The site considered here, on a RelE/ParE family toxin of a type II toxin-antitoxin system from Haloferacales, mixes exposed aromatic rings with acidic side chains. A binder has to cover the rings while leaving the neighbouring carboxylates either water or a polar partner.

Target sequence: MSVARLKETLESLSKTVFEKQFRLDYQDLEDKVQEAVAEAIEELATEYLTEPWNHPQVKYIPDQGEIWRLKIGNQGKDIDHRIFFDINDEGLVFLTVEHRDHAYQS

Starting antibody Fv: VH: EVQLVESGGGLVQPGGSLRLSCAASGFTFSNYGMHWVRQAPGKGLEWVASIIPRTGYTSYADSVKGRFTISADTSKNTAYLQMNSLRAEDTAVYYCARVSPEGSAGIPAFAYWGQGTLVTVSS VL: DIQMTQSPSSLSASVGDRVTITCRASQSVSKFLAWYQQKPGKAPKLLIYSASNLQSGVPSRFSGSRSGTDFTLTISSLQPEDFATYYCQQQVSSTITFGQGTKVEIK

Predicted complex (target, then binder):
Amino acid sequence: MSVARLKETLESLSKTVFEKQFRLDYQDLEDKVQEAVAEAIEELATEYLTEPWNHPQVKYIPDQGEIWRLKIGNQGKDIDHRIFFDINDEGLVFLTVEHRDHAYQS
Amino acid sequence: EVQLVESGGGLVQPGGSLRLSCAASGFTFSNYGMHWVRQAPGKGLEWVASIIPRTGYTSYADSVKGRFTISADTSKNTAYLQMNSLRAEDTAVYYCARVSPEGSAGIPAFAYWGQGTLVTVSS
Amino acid sequence: DIQMTQSPSSLSASVGDRVTITCRASQSVSKFLAWYQQKPGKAPKLLIYSASNLQSGVPSRFSGSRSGTDFTLTISSLQPEDFATYYCQQQVSSTITFGQGTKVEIK
């Protein structure tokens, strides 16, 4: 599935918003990371949409702006990323996506 | 119209078992988590367990871990609470509950409740 | 777990009074705080969701507000049918917790 097709699939999800910074971050990811991110977001936004905190890889981060983190991949691997998102009345709002090493250094 | 109907409550001796049912109608069952909340006589509300029917993901309050098992049968639109090793402190009205339809990601509140079923654990 | 502490535990008030009930979370729960009304022998009824949003069909004399981890339910002019116990509830993880309840009695 092409990167453009993955973006079209994500943007067709109900009750999701992708902030400008998330879109920029996503575009800079390697293709296999983009696919992993798209699959994780699709699962969250469909299987867990009404209760996203029940997703086993979601964690609430009160000290970083009262937002949530969705973990993908494994520590020390090529895919070891964090998707940061907010929850409001419009649904899931995806803010940024970073590799664990960059998130730690920021 | 969303409806949740609990059944299976009754009198049981300590150490015994009961299975509660929550029959759901009026919505797409697999799209929502199902939750059990109990209330001991004269006491407040206590969350017990939750299940995401589509994935089978479950969570439990510490007070019931290892003794209670939540499950769901999507073909019957029914959630179950299997209660084993029952104790006197498990005596309560057991409600099942579901979040609001507007409660996709932005409204995490229980707008729909059943009538409750009484479980009495007594010698 | 996130503890929800309600105050007061009970109160007595007259019809027409302004009633205020507070709920404090032990850590931030963002706006994900709900208020319920429960009358004896009945299931809880959702009043307020997301801290300040009035559930459909709930009278406008009910309102909710947030200041950090402190949440307030206000009844602007108490009515006889408002005799009940009120609970706050949070969910920002798979663990759900309720306040211990506030019983409102009519003088």

Every structure and binding effect described here is computed, not measured. Binder residues are marked VH or VL and numbered sequentially along each chain; unmarked residues belong to the target.

At the start, VH covers the stretch from E47 to N54, with VH H35 hydrogen-bonded to E51. VL lies against W53, Y60, W68 and I87, and VL R66 forms a salt bridge with E66. Each variant is built on the current lead, initially this design, and compared with it.

The first variant combines VL F32I and VL S93D. VL F32 rests on W68 and I87, while VL S93 only grazes W53 and N54. Predicted binding is far weaker. No reliable bound structure emerges, so it is only an inference that isoleucine cannot replace a flat ring against W68.

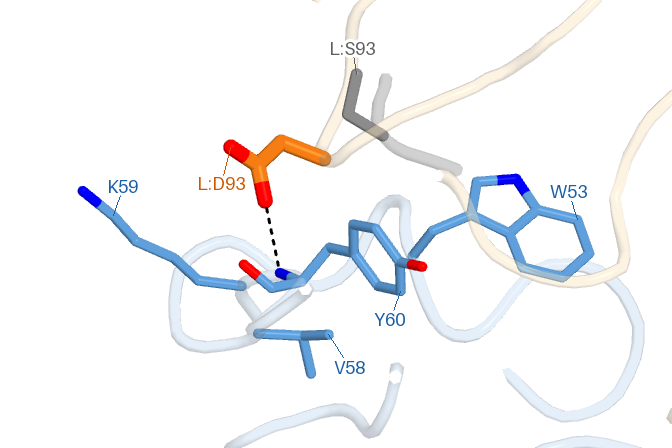
VL S93D near W53, V58, K59 and Y60, with the old side chain gray, the new one orange and target residues blue. In every panel, a dashed line is a polar contact in that particular model; the text follows the consensus of the predictions, so the two can differ.

VH G106S and VH P108S alter CDR-H3, where the glycine skims I87, N88 and D89 and the proline lies on W53. The pair is predicted to be very harmful, and the binder cannot be placed with confidence. Glycine and proline both shape loops, so either swap may disturb this one.

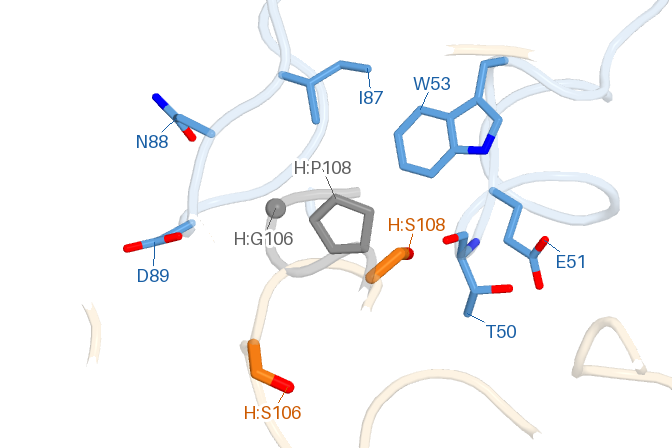
VH G106S and VH P108S laid onto the earlier pose, near T50, W53, I87 and D89.

In the same loop, VH V99M replaces a valine touching E51, and VH A105V an alanine against L49, G91 and L92. This variant comes out ahead in the prediction and becomes the current lead. VH V105 meets K15, L49 and T50, whereas VH M99 only brushes E51 and W53. Hydrogen bonds appear between the backbones of VH G106 and T50, from VL Q91 to W53, and from the VL V92 backbone to W68. The larger hydrophobic side chains may seat the loop better, though their contributions cannot be separated.

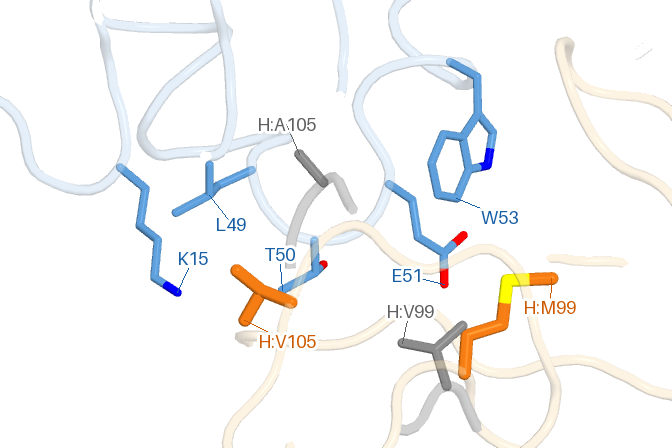
VH A105V and VH V99M near K15, L49, T50, E51 and W53, with the old binder laid onto the new pose.

Next come VH I52L and VL V92F. VH I52 sits against Y48 and N54, and VL V92 against Y60 and W68. Predicted binding is much weaker, with no dependable structure to inspect. Both spots may be shaped for compact, beta-branched side chains.

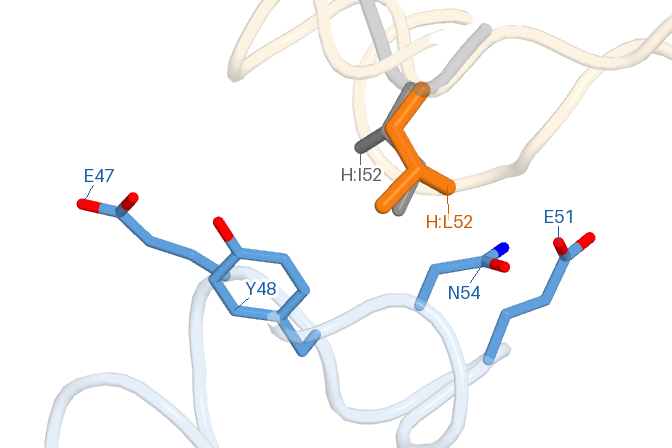
VH I52L beside E47, Y48, E51 and N54.

VH Y32S and VH Y57R replace tyrosines that lean on T50 and N54, respectively. The variant falls far behind in the prediction. VH R57 bonds to the N54 backbone and reaches P56, but VH S32 hardly meets T50, and VH V105 also leaves it. Uncovering T50 is a plausible cause.

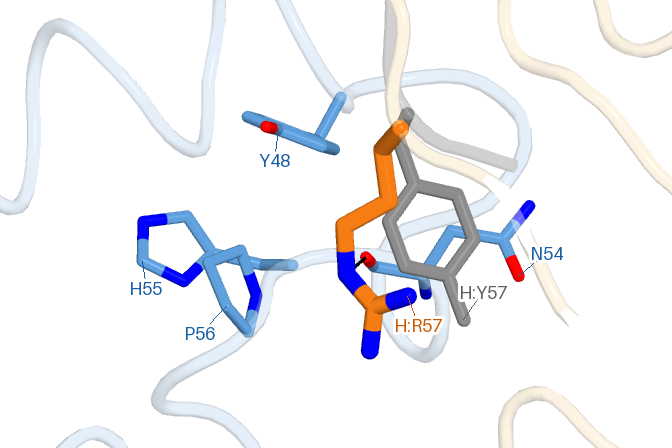
VH Y57R with Y48, N54, H55 and P56.

VH T55S is paired with VL S30Y. The threonine contacts E47 and Y48; VL S30 touches Y60 and hydrogen-bonds to it through its own backbone. Together the swaps are predicted to be helpful, and both join the current lead. VH S55 keeps the threonine's neighbours. VL Y30 retains the backbone bond, spreads across Y60, E66 and W68, and hydrogen-bonds to D86 and the I87 backbone. A ring with a polar tip seems to suit this aromatic, acid-edged patch, perhaps outweighing the lost salt bridge from VH R54 to E47 and the lost bond from VL V92 to W68.

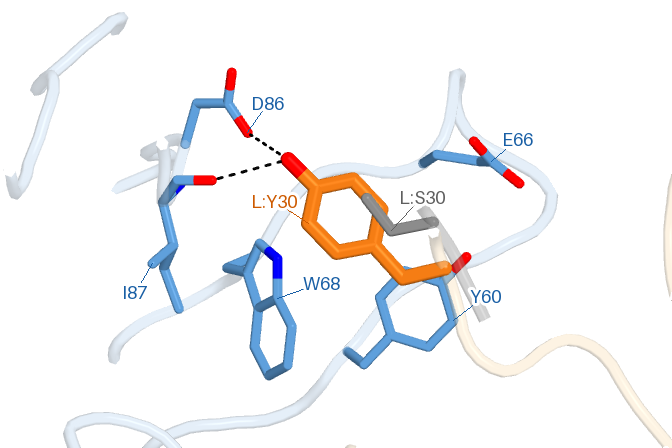
VL S30Y among Y60, E66, W68, D86 and I87.

VH S100P changes a serine at the fringe of T50, while VL Y30S takes the ring back off the Y60 and W68 patch. Predicted binding is far weaker. VH P100 now presses on T50, which VH V105 leaves, and VL S30 holds only Y60. The missing tyrosine probably matters, although proline may also distort CDR-H3.

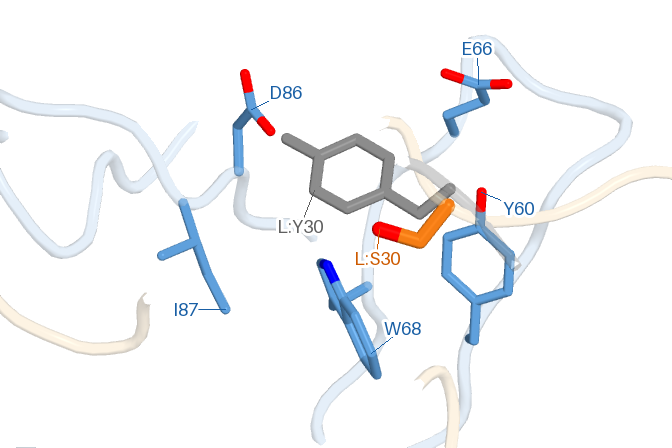
VL Y30S facing Y60, E66, W68, D86 and I87.

VH Y57T removes a ring lying on Y48 and N54, and VL S94A trims a serine just within reach of W53 and N54. The combination is predicted to be harmless but no gain, so the current lead stays. VH T57 hydrogen-bonds to Y48, which may compensate for the ring, and VL A94 remains peripheral.

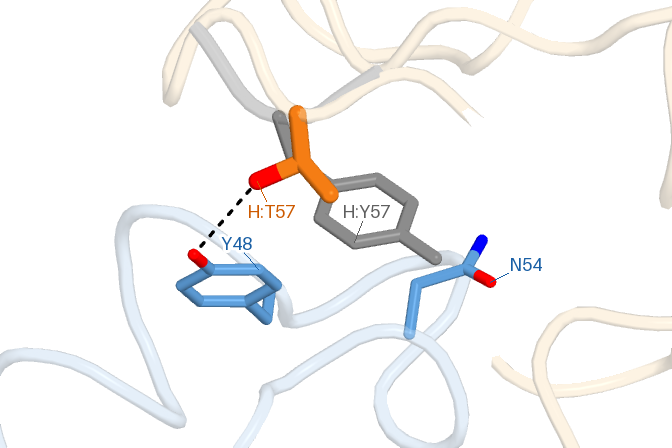
VH Y57T next to Y48 and N54.

Another variant carries VH I52N, at the contact with Y48 and N54, and VL Y30V, at the tyrosine spanning Y60, W68 and D86. It comes out far behind in the prediction and yields no trustworthy pose. Asparagine gives up hydrophobic surface and valine lacks tyrosine's reach and hydroxyl; either could be responsible.

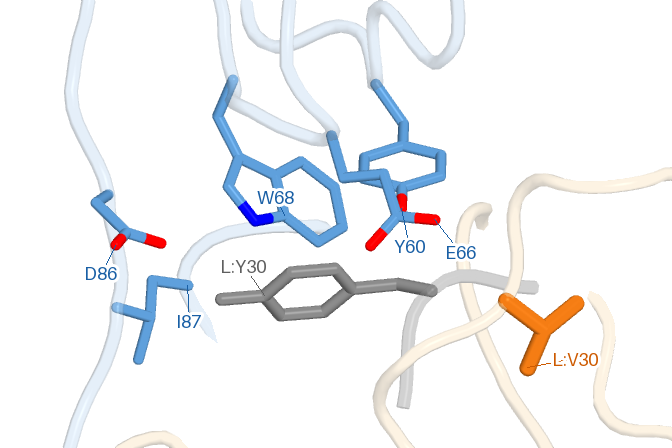
VL Y30V shown with Y60, E66, W68, D86 and I87.

VH Y57D puts an acid in place of the ring on Y48 and N54, and VL S93G removes a side chain that scarcely meets W53 and N54. Predicted binding is weaker. VH D57 still touches Y48 and hydrogen-bonds to it. The cost may come from negative charge near an acidic surface, or from a more flexible CDR-L3.

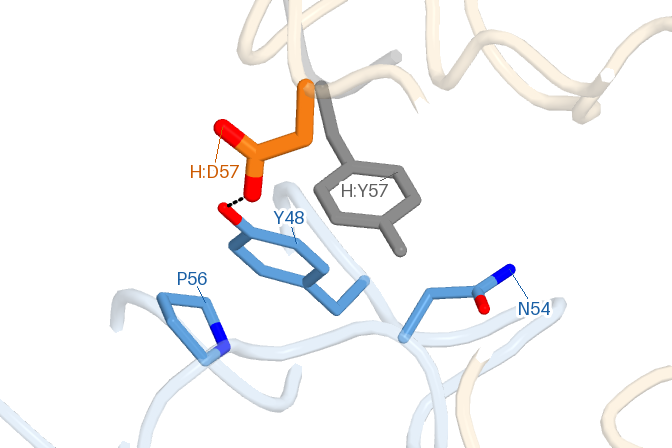
VH Y57D near Y48, N54 and P56.

VL Y30A shortens the tyrosine that reaches from Y60 to D86 and I87, while VL S94L enlarges a serine bordering W53 and N54. These swaps are predicted to be very harmful. VL L94 gains packing against N54, and VL A30 keeps Y60 and E66 but loses W68, D86 and I87. That far side of the patch appears to be where tyrosine contributes.

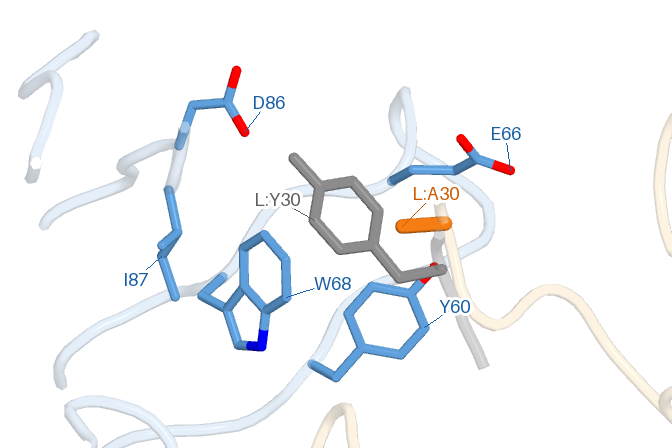
VL Y30A opposite Y60, E66, W68, D86 and I87.

In CDR-H1, VH Y32N replaces the ring on T50, and VH G33D a glycine lightly touching T50 and E51. Predicted binding is much weaker, and no convincing complex is modelled. An aspartate here could crowd and repel E51, on top of any cost from losing the ring.

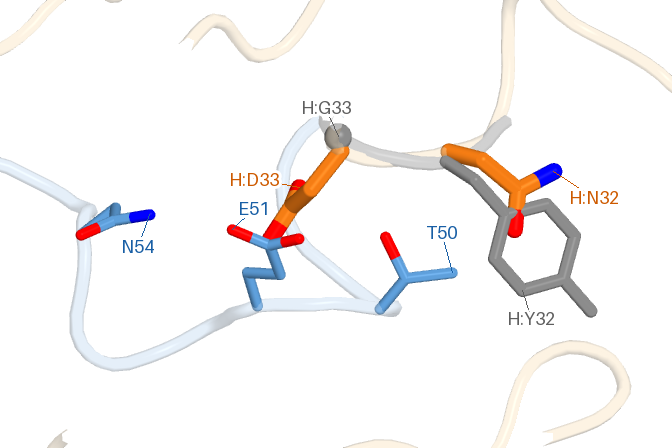
VH G33D and VH Y32N laid onto the earlier pose, beside T50, E51 and N54.

VH Y57L revisits the contact with Y48 and N54, together with VL K31S at the margin of I87, N88 and D89. The variant lands far behind in the prediction. Its pose is too uncertain for contacts to explain why. The lysine may attract D89 from a distance, or leucine may lack a useful polar group.

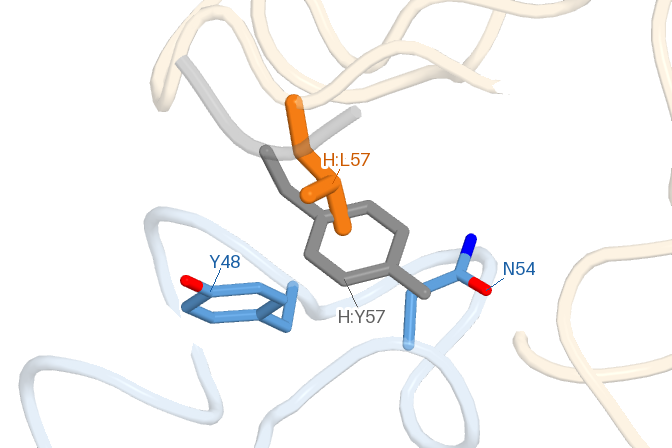
VH Y57L alongside Y48 and N54.

VH Y32W enlarges the ring on T50, and VH I107A shrinks a residue in glancing contact with T50 and W53. Predicted binding is about the same, and neither swap is kept. VH W32 still covers T50, while VH A107 just skims W53. This suggests that another aromatic serves at VH 32 and that the isoleucine's bulk adds little.

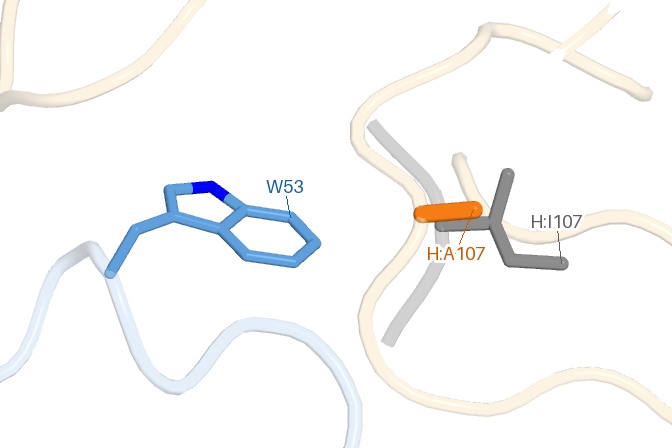
VH I107A beside W53.

VL Q91D and VL S94N change CDR-L3. The glutamine lies on W53 and hydrogen-bonds to W53 and N54, which the serine barely reaches. The pair is predicted to be strongly harmful. VL D91 keeps W53 but drops the N54 bond, and VL N94 stays marginal. That bond also vanishes in the VH Y57T variant without predicted cost, so an acid within the interface is the likelier problem.

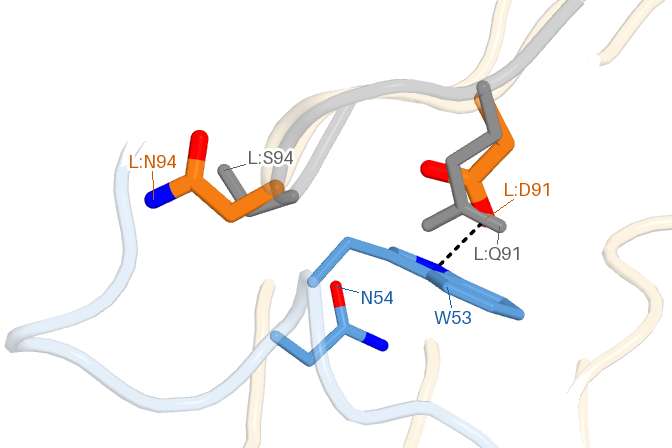
VL Q91D and VL S94N with W53 and N54.

VH Y57S takes the ring off Y48 and N54, and VL S93D again alters the serine skirting W53 and N54. The variant comes out about level in the prediction, leaving the current lead in place. VH S57 touches Y48 and bonds to the N54 backbone, so a small hydroxyl residue again seems sufficient. VL D93 remains at the edge, and its tolerance here points to VL F32I as the likelier cause of the first variant's loss.

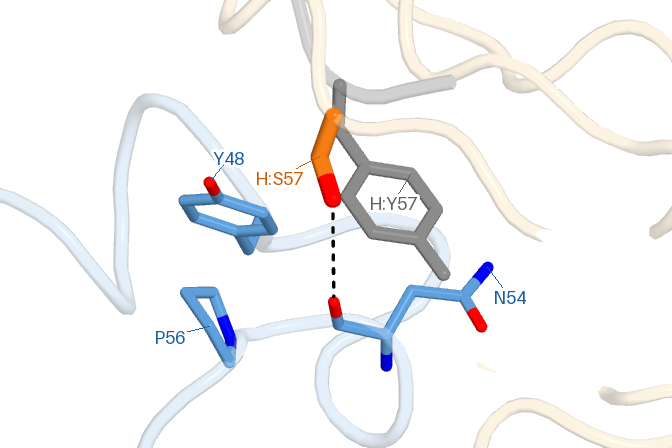
VH Y57S close to Y48, N54 and P56.

VH S55D changes a serine against E47 and Y48, and VL S28G one that touches and hydrogen-bonds to Y60. Predicted binding is weaker. VH D55 bonds to Y48 but leaves E47, VH I52 and VH Y57 slip off Y48, and VL G28 only grazes Y60 and P62. Repulsion from E47 and the lost Y60 bond could both contribute.

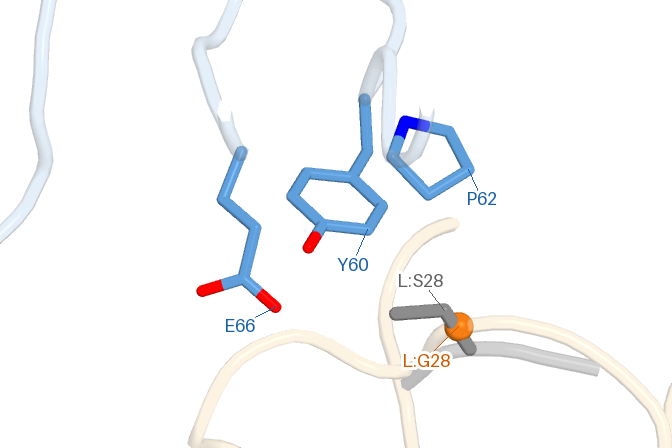
VL S28G near Y60, P62 and E66.

The best design overall carries VH T55S, VH V99M, VH A105V and VL S30Y. Its predicted binding is far stronger than that of the start, with moderate confidence in the modelled interface.

Final sequence: VH: EVQLVESGGGLVQPGGSLRLSCAASGFTFSNYGMHWVRQAPGKGLEWVASIIPRSGYTSYADSVKGRFTISADTSKNTAYLQMNSLRAEDTAVYYCARMSPEGSVGIPAFAYWGQGTLVTVSS VL: DIQMTQSPSSLSASVGDRVTITCRASQSVYKFLAWYQQKPGKAPKLLIYSASNLQSGVPSRFSGSRSGTDFTLTISSLQPEDFATYYCQQQVSSTITFGQGTKVEIK

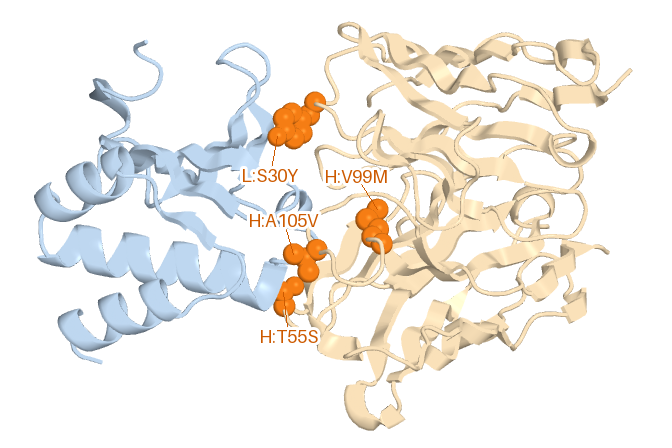
The final complex, with the target pale blue, the binder pale orange and side chains that differ from the start as orange spheres.

Since the swaps come in pairs, what this target wants at any one position is an inference. On VL, the predictions favor tyrosine at VL 30, covering Y60 and W68 while reaching D86 and the I87 backbone. Around it they favor an aromatic at VL 32, a compact valine at VL 92, a hydroxyl at VL 28 for Y60, and a neutral amide at VL 91 for W53 and N54.

On VH, they favor an aromatic at VH 32 over T50, isoleucine at VH 52 against Y48, and the hydrophobic pair VH M99 and VH V105 in a loop that retains VH G106 and VH P108. VH 57 accepts tyrosine, threonine or serine, all bearing a hydroxyl. The predictions argue against shrinking the rings at VL 30, VL 32 and VH 32, and against adding acids at VH 33, VH 55, VH 57 or VL 91, although one appears tolerable on the rim at VL 93.